Shaping a minibinder against a bacterial DUF1841 protein

A tyrosine stood out from one helix of the target, a bacterial DUF1841 domain-containing protein. In the starting model it showed both sides of its chemistry, resting its ring against nonpolar side chains of the binder while hydrogen bonding to a glutamate. The binder was a 72-residue minibinder with three helices. Nothing was measured in a laboratory: every structure and outcome here was computed.

Target sequence: MEYDPLKAPDPQVWIEFGEADRIGAVLEYHKDAGFEAPNERLHAVLHVVVENQLAMGEAPVLKTLGRLLADGLDRHDAVHAIGSVLARHMYKLLQSESPSKNLPDSYYQDLACLTADSWRESG

Starting binder: NNNVLPPGELFKKVLREIIRDKYKELSKSLSREEAIEKIVEELKKIMLKIAPDIDDKELEEALKRFAEKVLQ

Predicted complex (target, then binder):
Amino acid sequence: MEYDPLKAPDPQVWIEFGEADRIGAVLEYHKDAGFEAPNERLHAVLHVVVENQLAMGEAPVLKTLGRLLADGLDRHDAVHAIGSVLARHMYKLLQSESPSKNLPDSYYQDLACLTADSWRESG
Amino acid sequence: NNNVLPPGELFKKVLREIIRDKYKELSKSLSREEAIEKIVEELKKIMLKIAPDIDDKELEEALKRFAEKVLQ
């Protein structure tokens, strides 16, 4: 499967992949050397998590994506913007032995405040 | 769905792989503590580039604790 963040993948096709296949597809898009490049692998994880949320129909993430596109970001930048918010919450999950099945409410609250301008200014 | 890991589990899985791969190379010339410090600094730099708003000290502590657990 070829991953192009400018286009939404078919949700059924995306969900039916294994996680390794999704990671591999995102890495191929960036045309990087693969698993020995930690920067590329961490970016790929964030892409995959965001794309999973979208494919599973998580309403707050879909709404945020729609808003960012309407504000003038292309889809690749919009996924990165959501990914930057995601990253702020993901590292906190490293210290928990409890289930990390759900991202905290603060992630979704931050998504509601994310704008194309705030993304452009942070980058 | 059976093929979708929770976000935290996917992140931990990939991060463990990165840490183990980096440690395998770094431990050839560095002590465990030195290798961990270098791995943590590299990962912290990547994460701060992705999300500059993360508290540097909190991120460093989270990464160090996780790396130490992975490399037990």
């Amino acid at each position: 499967m070829e991953y192009d963040p400018l286009k939404a993948p078919d949700p059924q096709v995306w969900i039916e992949f294994g996680e390794a296949d999704r990671i591999g597809a995102v890495l191929e898009y960036h045309k990087d050397a693969g698993f020995e490049a930690p920067n590329e692998r961490l970016h790929a994880v964030l892409h995959v998590v965001v794309e999973n949320q979208l494919a599973m129909g998580e309403a707050p993430v879909l709404k945020t994506l729609g808003r960012l596109l309407a504000d003038g970001l292309d889809r690749h930048d919009a996924v990165h913007a959501i990914g930057s918010v995601l990253a702020r919450h993901m590292y906190k999950l490293l210290q928990s032995e409890s289930p990390s099945k759900n991202l905290p409410d603060s992630y979704y609250q931050d998504l509601a405040c994310l704008t194309a301008d705030s993304w452009r200014e942070s980058g | 769905n059976n093929n979708v890991l929770p976000p935290g589990e996917l992140f931990k899985k990939v991060l463990r792989e990165i840490i183990r791969d980096k440690y395998k190379e770094l431990s050839k010339s560095l002590s465990r503590e030195e290798a961990i410090e270098k791995i943590v600094e590299e990962l912290k730099k990547i994460m701060l580039k992705i999300a500059p708003d993360i508290d540097d000290k909190e991120l460093e502590e989270a990464l160090k604790r996780f790396a130490e657990k992975v490399l037990q």

That tyrosine was the target's Y91. The binder's first helix lay along the target's V45, M90 and L94, its second ran past P38, L42 and H43, and its third crossed Y91 and L94. Every change below was made in the binder, and each step was compared with the parent, meaning the best design up to that point.

Step 1. I46G removed a branched side chain in the binder's second helix that had rested against the target's P38, N39 and L42. Computationally, the binder carrying I46G bound favorably compared with the parent, and it became the new parent. The glycine only grazed P38 and L42, but binder F11 gained contact with the target's L42 and L46. Since glycine usually weakens a helix, the gain may have come from relieving an awkward fit and letting other residues settle.

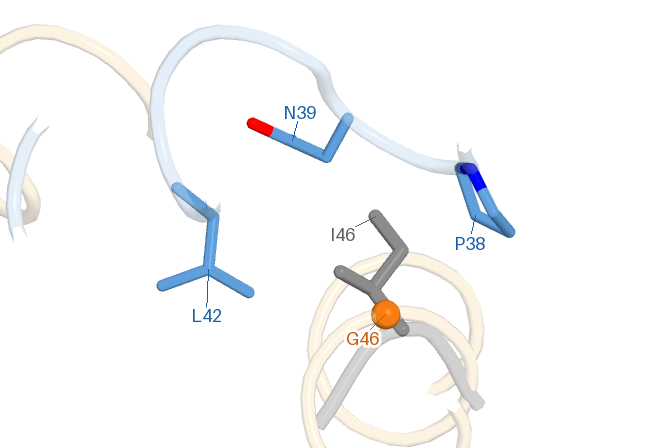
I46G beside the target's P38, N39 and L42, with the old side chain gray, the new one orange and target residues blue. Only one of the repeated predictions is pictured each time, with dashes for its possible hydrogen bonds; the description keeps to bonds found in a majority of the models.

Step 2. E58L replaced a glutamate in the third helix that, in this parent, only brushed the target's Y91. The change appeared to have no effect on predicted binding, and the parent stayed. Leucine reached Y91 no better, and a nonpolar group presumably had little to offer without a surface to cover.

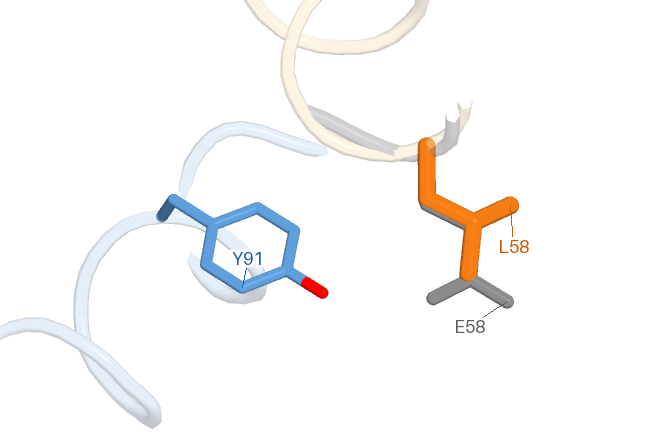
E58L with the target's Y91.

Step 3. L15V shortened a side chain in the first helix that had leaned on the target's L94. The L15V variant was predicted to be just as able to bind the target, and it was not kept. Valine lost L94 and made only glancing contact with the target's L42, which suggested that this leucine carried little of the interface.

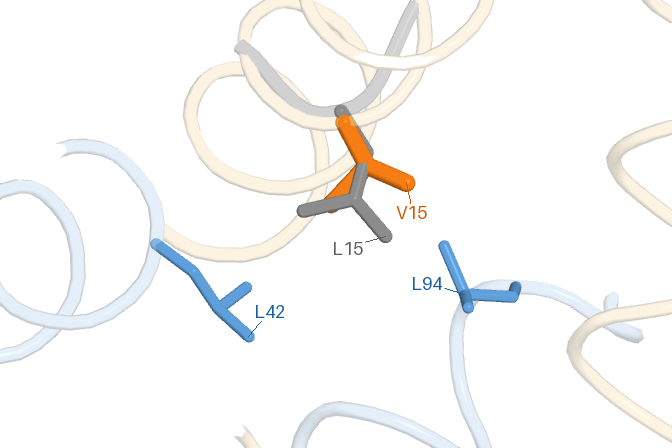
L15V with the target's L42 and L94.

Step 4. F11L exchanged an aromatic ring in the first helix for a smaller aliphatic group. The ring had sat among the target's L42, V45, L46, M90 and L94. Following F11L, predicted binding was reduced, and the parent stayed. Leucine held M90 and L94 but lost the others. It matched the greasy character of this hollow yet was probably too small to fill it.

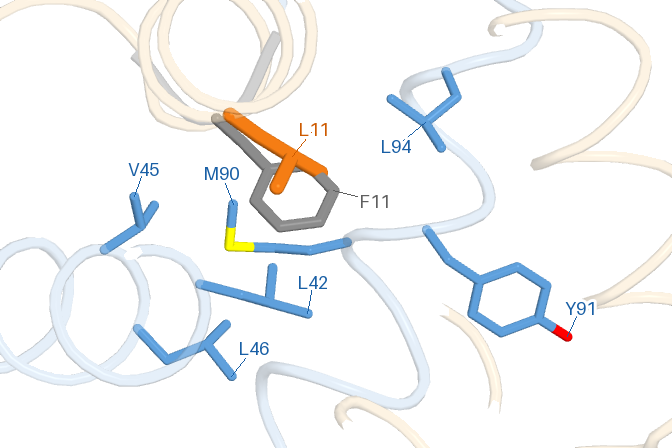
F11L among the target's L42, V45, L46, M90, Y91 and L94.

Step 5. E9D shortened an acidic side chain near the start of the first helix, which had only skimmed the target's loop residue S100. With E9D in place, the modelled target was engaged as well as by the parent, which was retained. Aspartate made no lasting contact with the target, so there had apparently been little to lose.

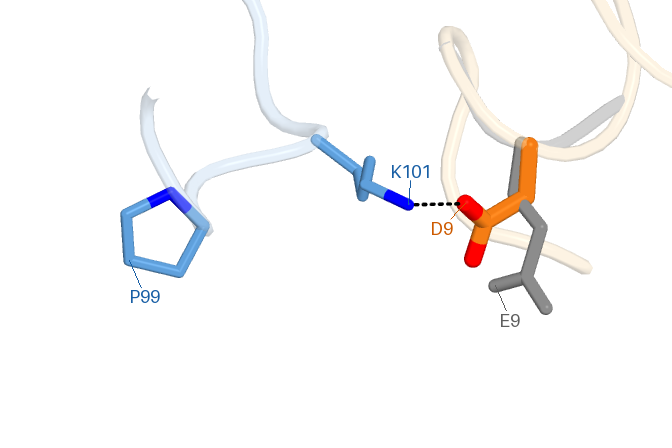
E9D near the target's P99 and K101.

Step 6. I50W put the largest aromatic side chain into the second helix, where isoleucine had touched the target's H43 and L46. The prediction was that binding would go up if I50W was applied, and this design became the parent. Tryptophan kept both partners, reached the target's H47, H80, G83 and A87, and hydrogen bonded to H43. Small residues such as glycine and alanine leave room on a helix surface, and the broad indole ring likely filled it while offering its NH to the histidine. Binder E42 also gained a hydrogen bond to the target's N39.

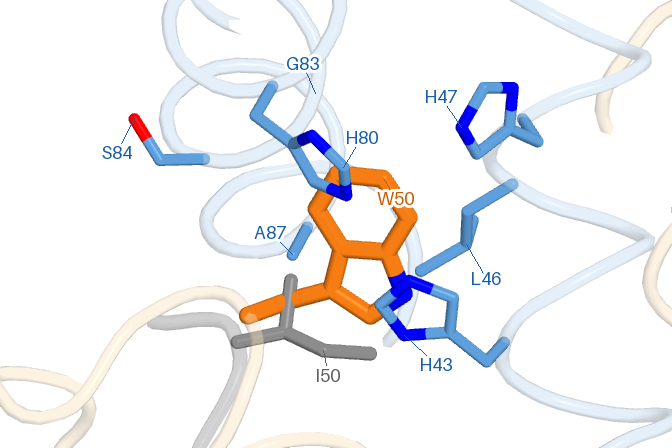
I50W with the target's H43, L46, H47, H80, G83, S84 and A87.

Step 7. K49R swapped one positive residue for another in the second helix, where lysine had lain against the target's loop residues F35, A37 and P38. Computationally, the binder carrying K49R bound comparably to the parent, and it was set aside. Arginine kept F35 and hydrogen bonded to the backbone of the target's E36, but gave up A37 and P38, in what seemed an even trade.

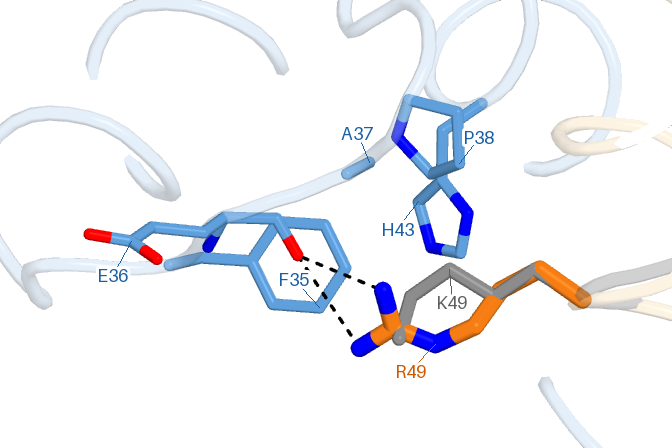
K49R alongside the target's F35, E36, A37, P38 and H43.

Step 8. D53E lengthened an acidic residue in the loop after the second helix, which had formed a salt bridge with the target's R88. D53E appeared to leave predicted binding where it was, and the parent stayed. Glutamate preserved the bridge and added some packing against R88. Arginine is long and flexible, so it could probably meet either acid.

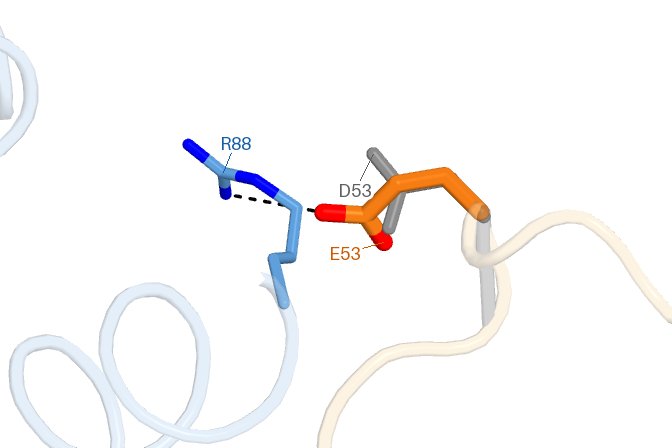
D53E with the target's R88.

Step 9. L5P altered the binder's N-terminal loop, where leucine had lain against the target's E19 and hydrogen bonded to it through the backbone. The L5P variant was expected to be just as able to bind, and it was not carried forward. Proline has no backbone NH to donate, and it made only faint contact with the target's E19 and R22. Either the lost bond mattered little, or its loss was offset by a stiffer loop and a new contact between binder N1 and the target's M56.

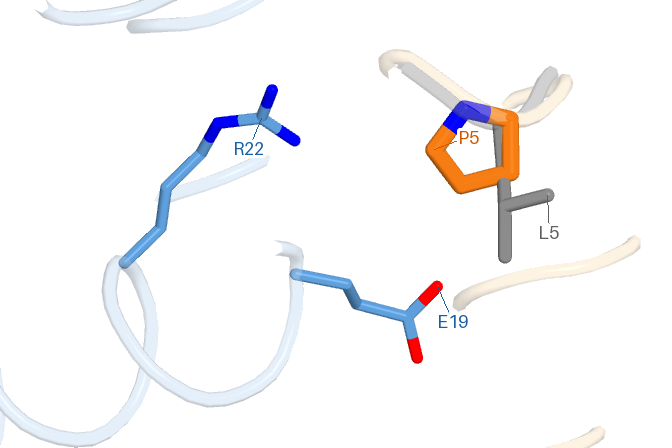
L5P near the target's E19 and R22.

Step 10. F11Y added a hydroxyl to the ring that sat among the target's L42, V45, L46, M90 and L94. Following F11Y, predicted binding was sharply reduced, and the parent stayed. Tyrosine kept all of these partners except V45, so the contacts alone hardly explained a drop of this size. A hydroxyl in nonpolar surroundings gives up water without gaining a partner, and it may also have crowded the hollow. Together with step 4, this suggested a need for both the size of phenylalanine and its lack of polarity.

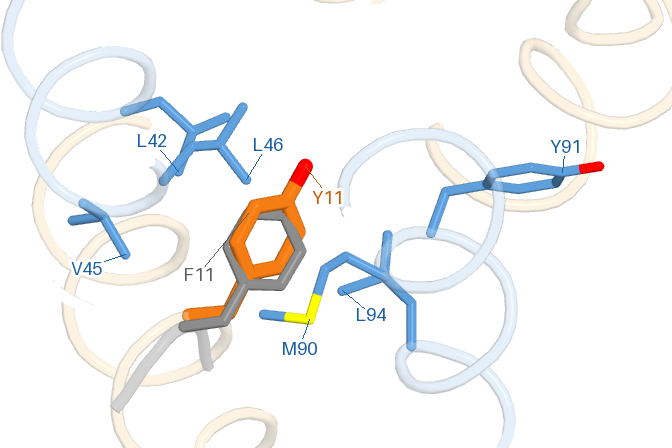
F11Y among the target's L42, V45, L46, M90, Y91 and L94.

Step 11. E42K reversed the charge of a second-helix residue that had touched the target's N39 and hydrogen bonded to it. With E42K in place, the modelled target was engaged worse than by the parent, and the change was dropped. Lysine left N39 for a salt bridge with the target's E36 and contact with P38, while binder I18 lost the target's N39 and L42. An exposed salt bridge competes with water, and this one apparently did not repay those losses.

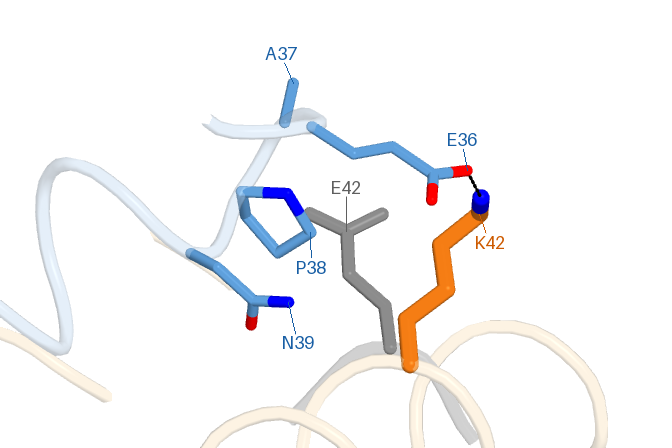
E42K beside the target's E36, A37, P38 and N39.

Step 12. A51L and F66Y came together. Binder A51, in the loop after the second helix, had touched the target's S84, and binder F66, in the third helix, had touched L94. Binding was predicted to go down steeply if both were applied, and the parent stayed. The new leucine pressed against the target's A87, R88 and Y91, while the tyrosine remained on L94. Crowding at position 51 was plausible, but this step alone could not separate the two changes.

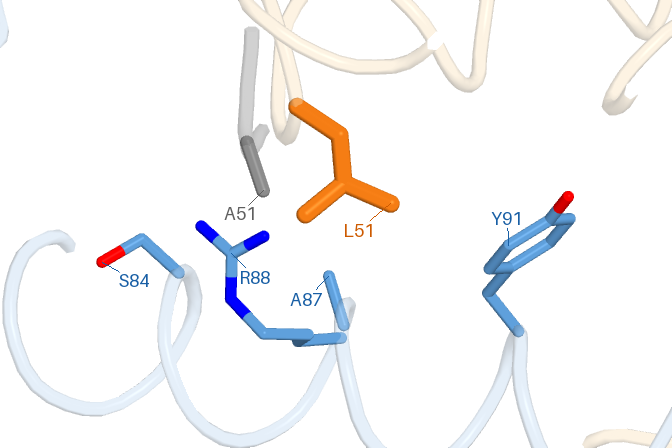
A51L with the target's S84, A87, R88 and Y91.

Step 13. I54N placed a polar amide in the same binder loop, where isoleucine had nestled against the target's A87, R88 and Y91. Computationally, the binder carrying I54N bound very unfavorably compared with the parent, and it was discarded. Asparagine kept only Y91, and binder F11 lost the target's L46. An arginine's carbon chain and a tyrosine's ring both offer nonpolar surface, which isoleucine probably covered much better than an amide could.

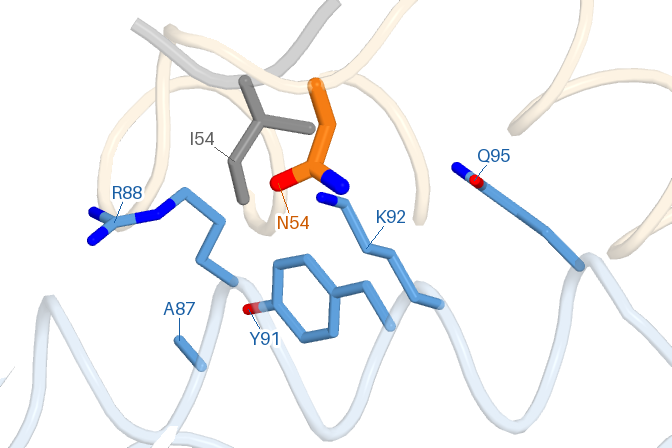
I54N with the target's A87, R88, Y91, K92 and Q95.

Step 14. K45R was paired with F66Y. Binder K45, in the second helix, had rested on the target's P38, and binder F66 on L94. The pair appeared to have no effect on predicted binding, and the parent stayed. Each new residue kept its predecessor's partner. Unless the changes cancelled out, position 66 tolerated a hydroxyl, which pointed to A51L as the likelier cause of the drop in step 12.

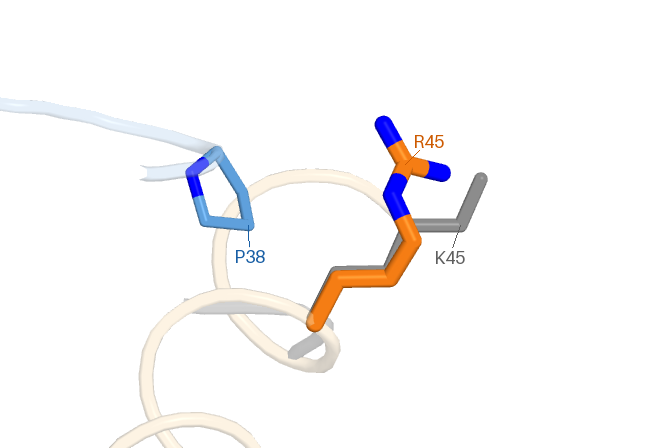
K45R with the target's P38.

Step 15. E42S and A51F were made together, replacing the glutamate bonded to the target's N39 and the alanine beside the target's S84. This variant was predicted to be far less able to bind, and it was not kept. Serine bonded to N39 only through the backbone, while phenylalanine reached the target's L46, G83, S84 and A87. Binder W50 already used much of that surface, so the rings may have competed for room. The loss of the glutamate could also have contributed, and neither change was tried alone.

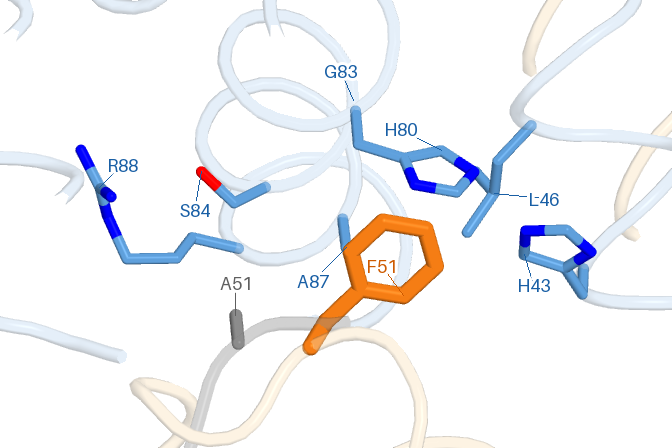
A51F with the target's H43, L46, H80, G83, S84, A87 and R88.

Step 16. K12Q removed a positive charge from the first helix, where lysine had hydrogen bonded to the backbone of the target's L93 and lain against L94. Following K12Q, predicted binding was unaltered, and the parent stayed. Glutamine reproduced both interactions, which suggested that the charge itself was dispensable.

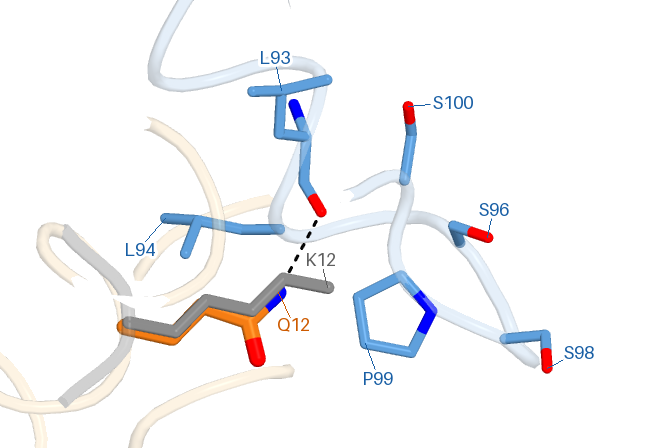
K12Q near the target's L93, L94, S96, S98, P99 and S100.

Step 17. K12F and G46E were introduced together. Binder K12 had contacted the target's L93 backbone and L94, while binder G46 had only grazed P38 and L42. With both in place, the modelled target was engaged better than by the parent, and this design took over. Phenylalanine traded the hydrogen bond for nonpolar contact with the target's L93, L94 and P99. Glutamate lay along the target's P38, N39, L42 and H43, hydrogen bonding to H43 and the N39 backbone. Position 46 evidently had room for a flexible side chain with a polar tip, something isoleucine lacked. Either change, or both, could have produced the gain.

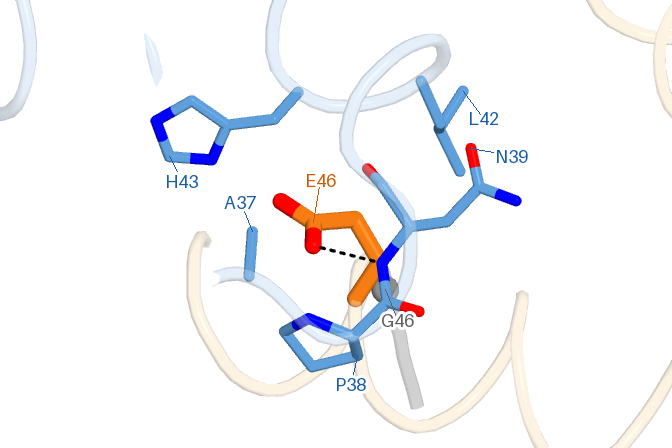
G46E with the target's A37, P38, N39, L42 and H43.

Step 18. L63Y put an aromatic ring into the third helix, where leucine had touched the target's L94. Binding was predicted to stay flat if L63Y was applied, and the parent stayed. Tyrosine met the same L94 and found no further partner, so its extra bulk seemed to add nothing.

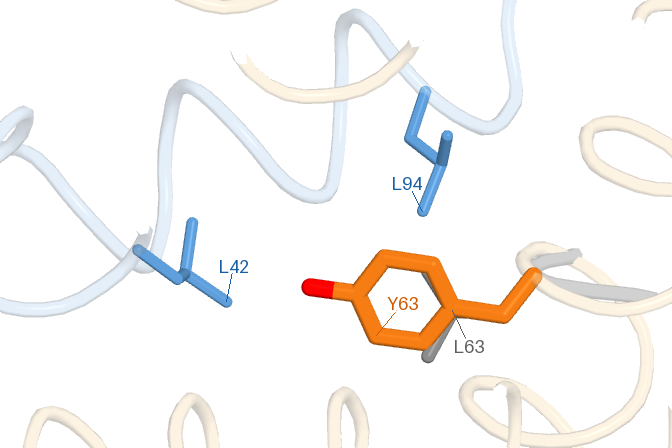
L63Y with the target's L42 and L94.

The best design overall came from step 17. It differed from the start by K12F, I50W and I46E, the last reached by way of glycine. It was predicted to bind far better than the starting design, and its interface was modelled with confidence.

Final binder: NNNVLPPGELFFKVLREIIRDKYKELSKSLSREEAIEKIVEELKKEMLKWAPDIDDKELEEALKRFAEKVLQ

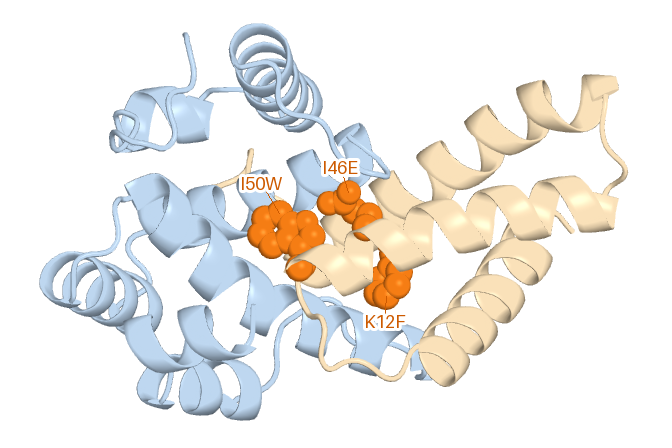
The final complex, with the target pale blue, the binder pale orange and the side chains that differ from the start as orange spheres.

For this target, the predictions favored well-fitted nonpolar side chains at three binder positions. Position 11 needed phenylalanine against the target's L42, L46 and M90. Position 50 did better with tryptophan, spanning L46, G83 and A87 and bonding to H43. Position 54 preferred isoleucine to a polar residue against R88 and Y91. Around these, the predictions favored glutamate at binder position 42, facing the target's N39, and, as a pair, phenylalanine at 12 over L93, L94 and P99 with glutamate at 46 beside N39 and H43. Either acid served at binder position 53 opposite R88, and the substitutions tried at 5, 9, 15, 45, 49, 58, 63 and 66 seemed to matter little.

The predictions argued against a smaller or hydroxyl-bearing side chain at binder position 11, lysine at 42, isoleucine at 46 and asparagine at 54. They also favored keeping position 51 small, although larger residues were tried there only alongside other changes.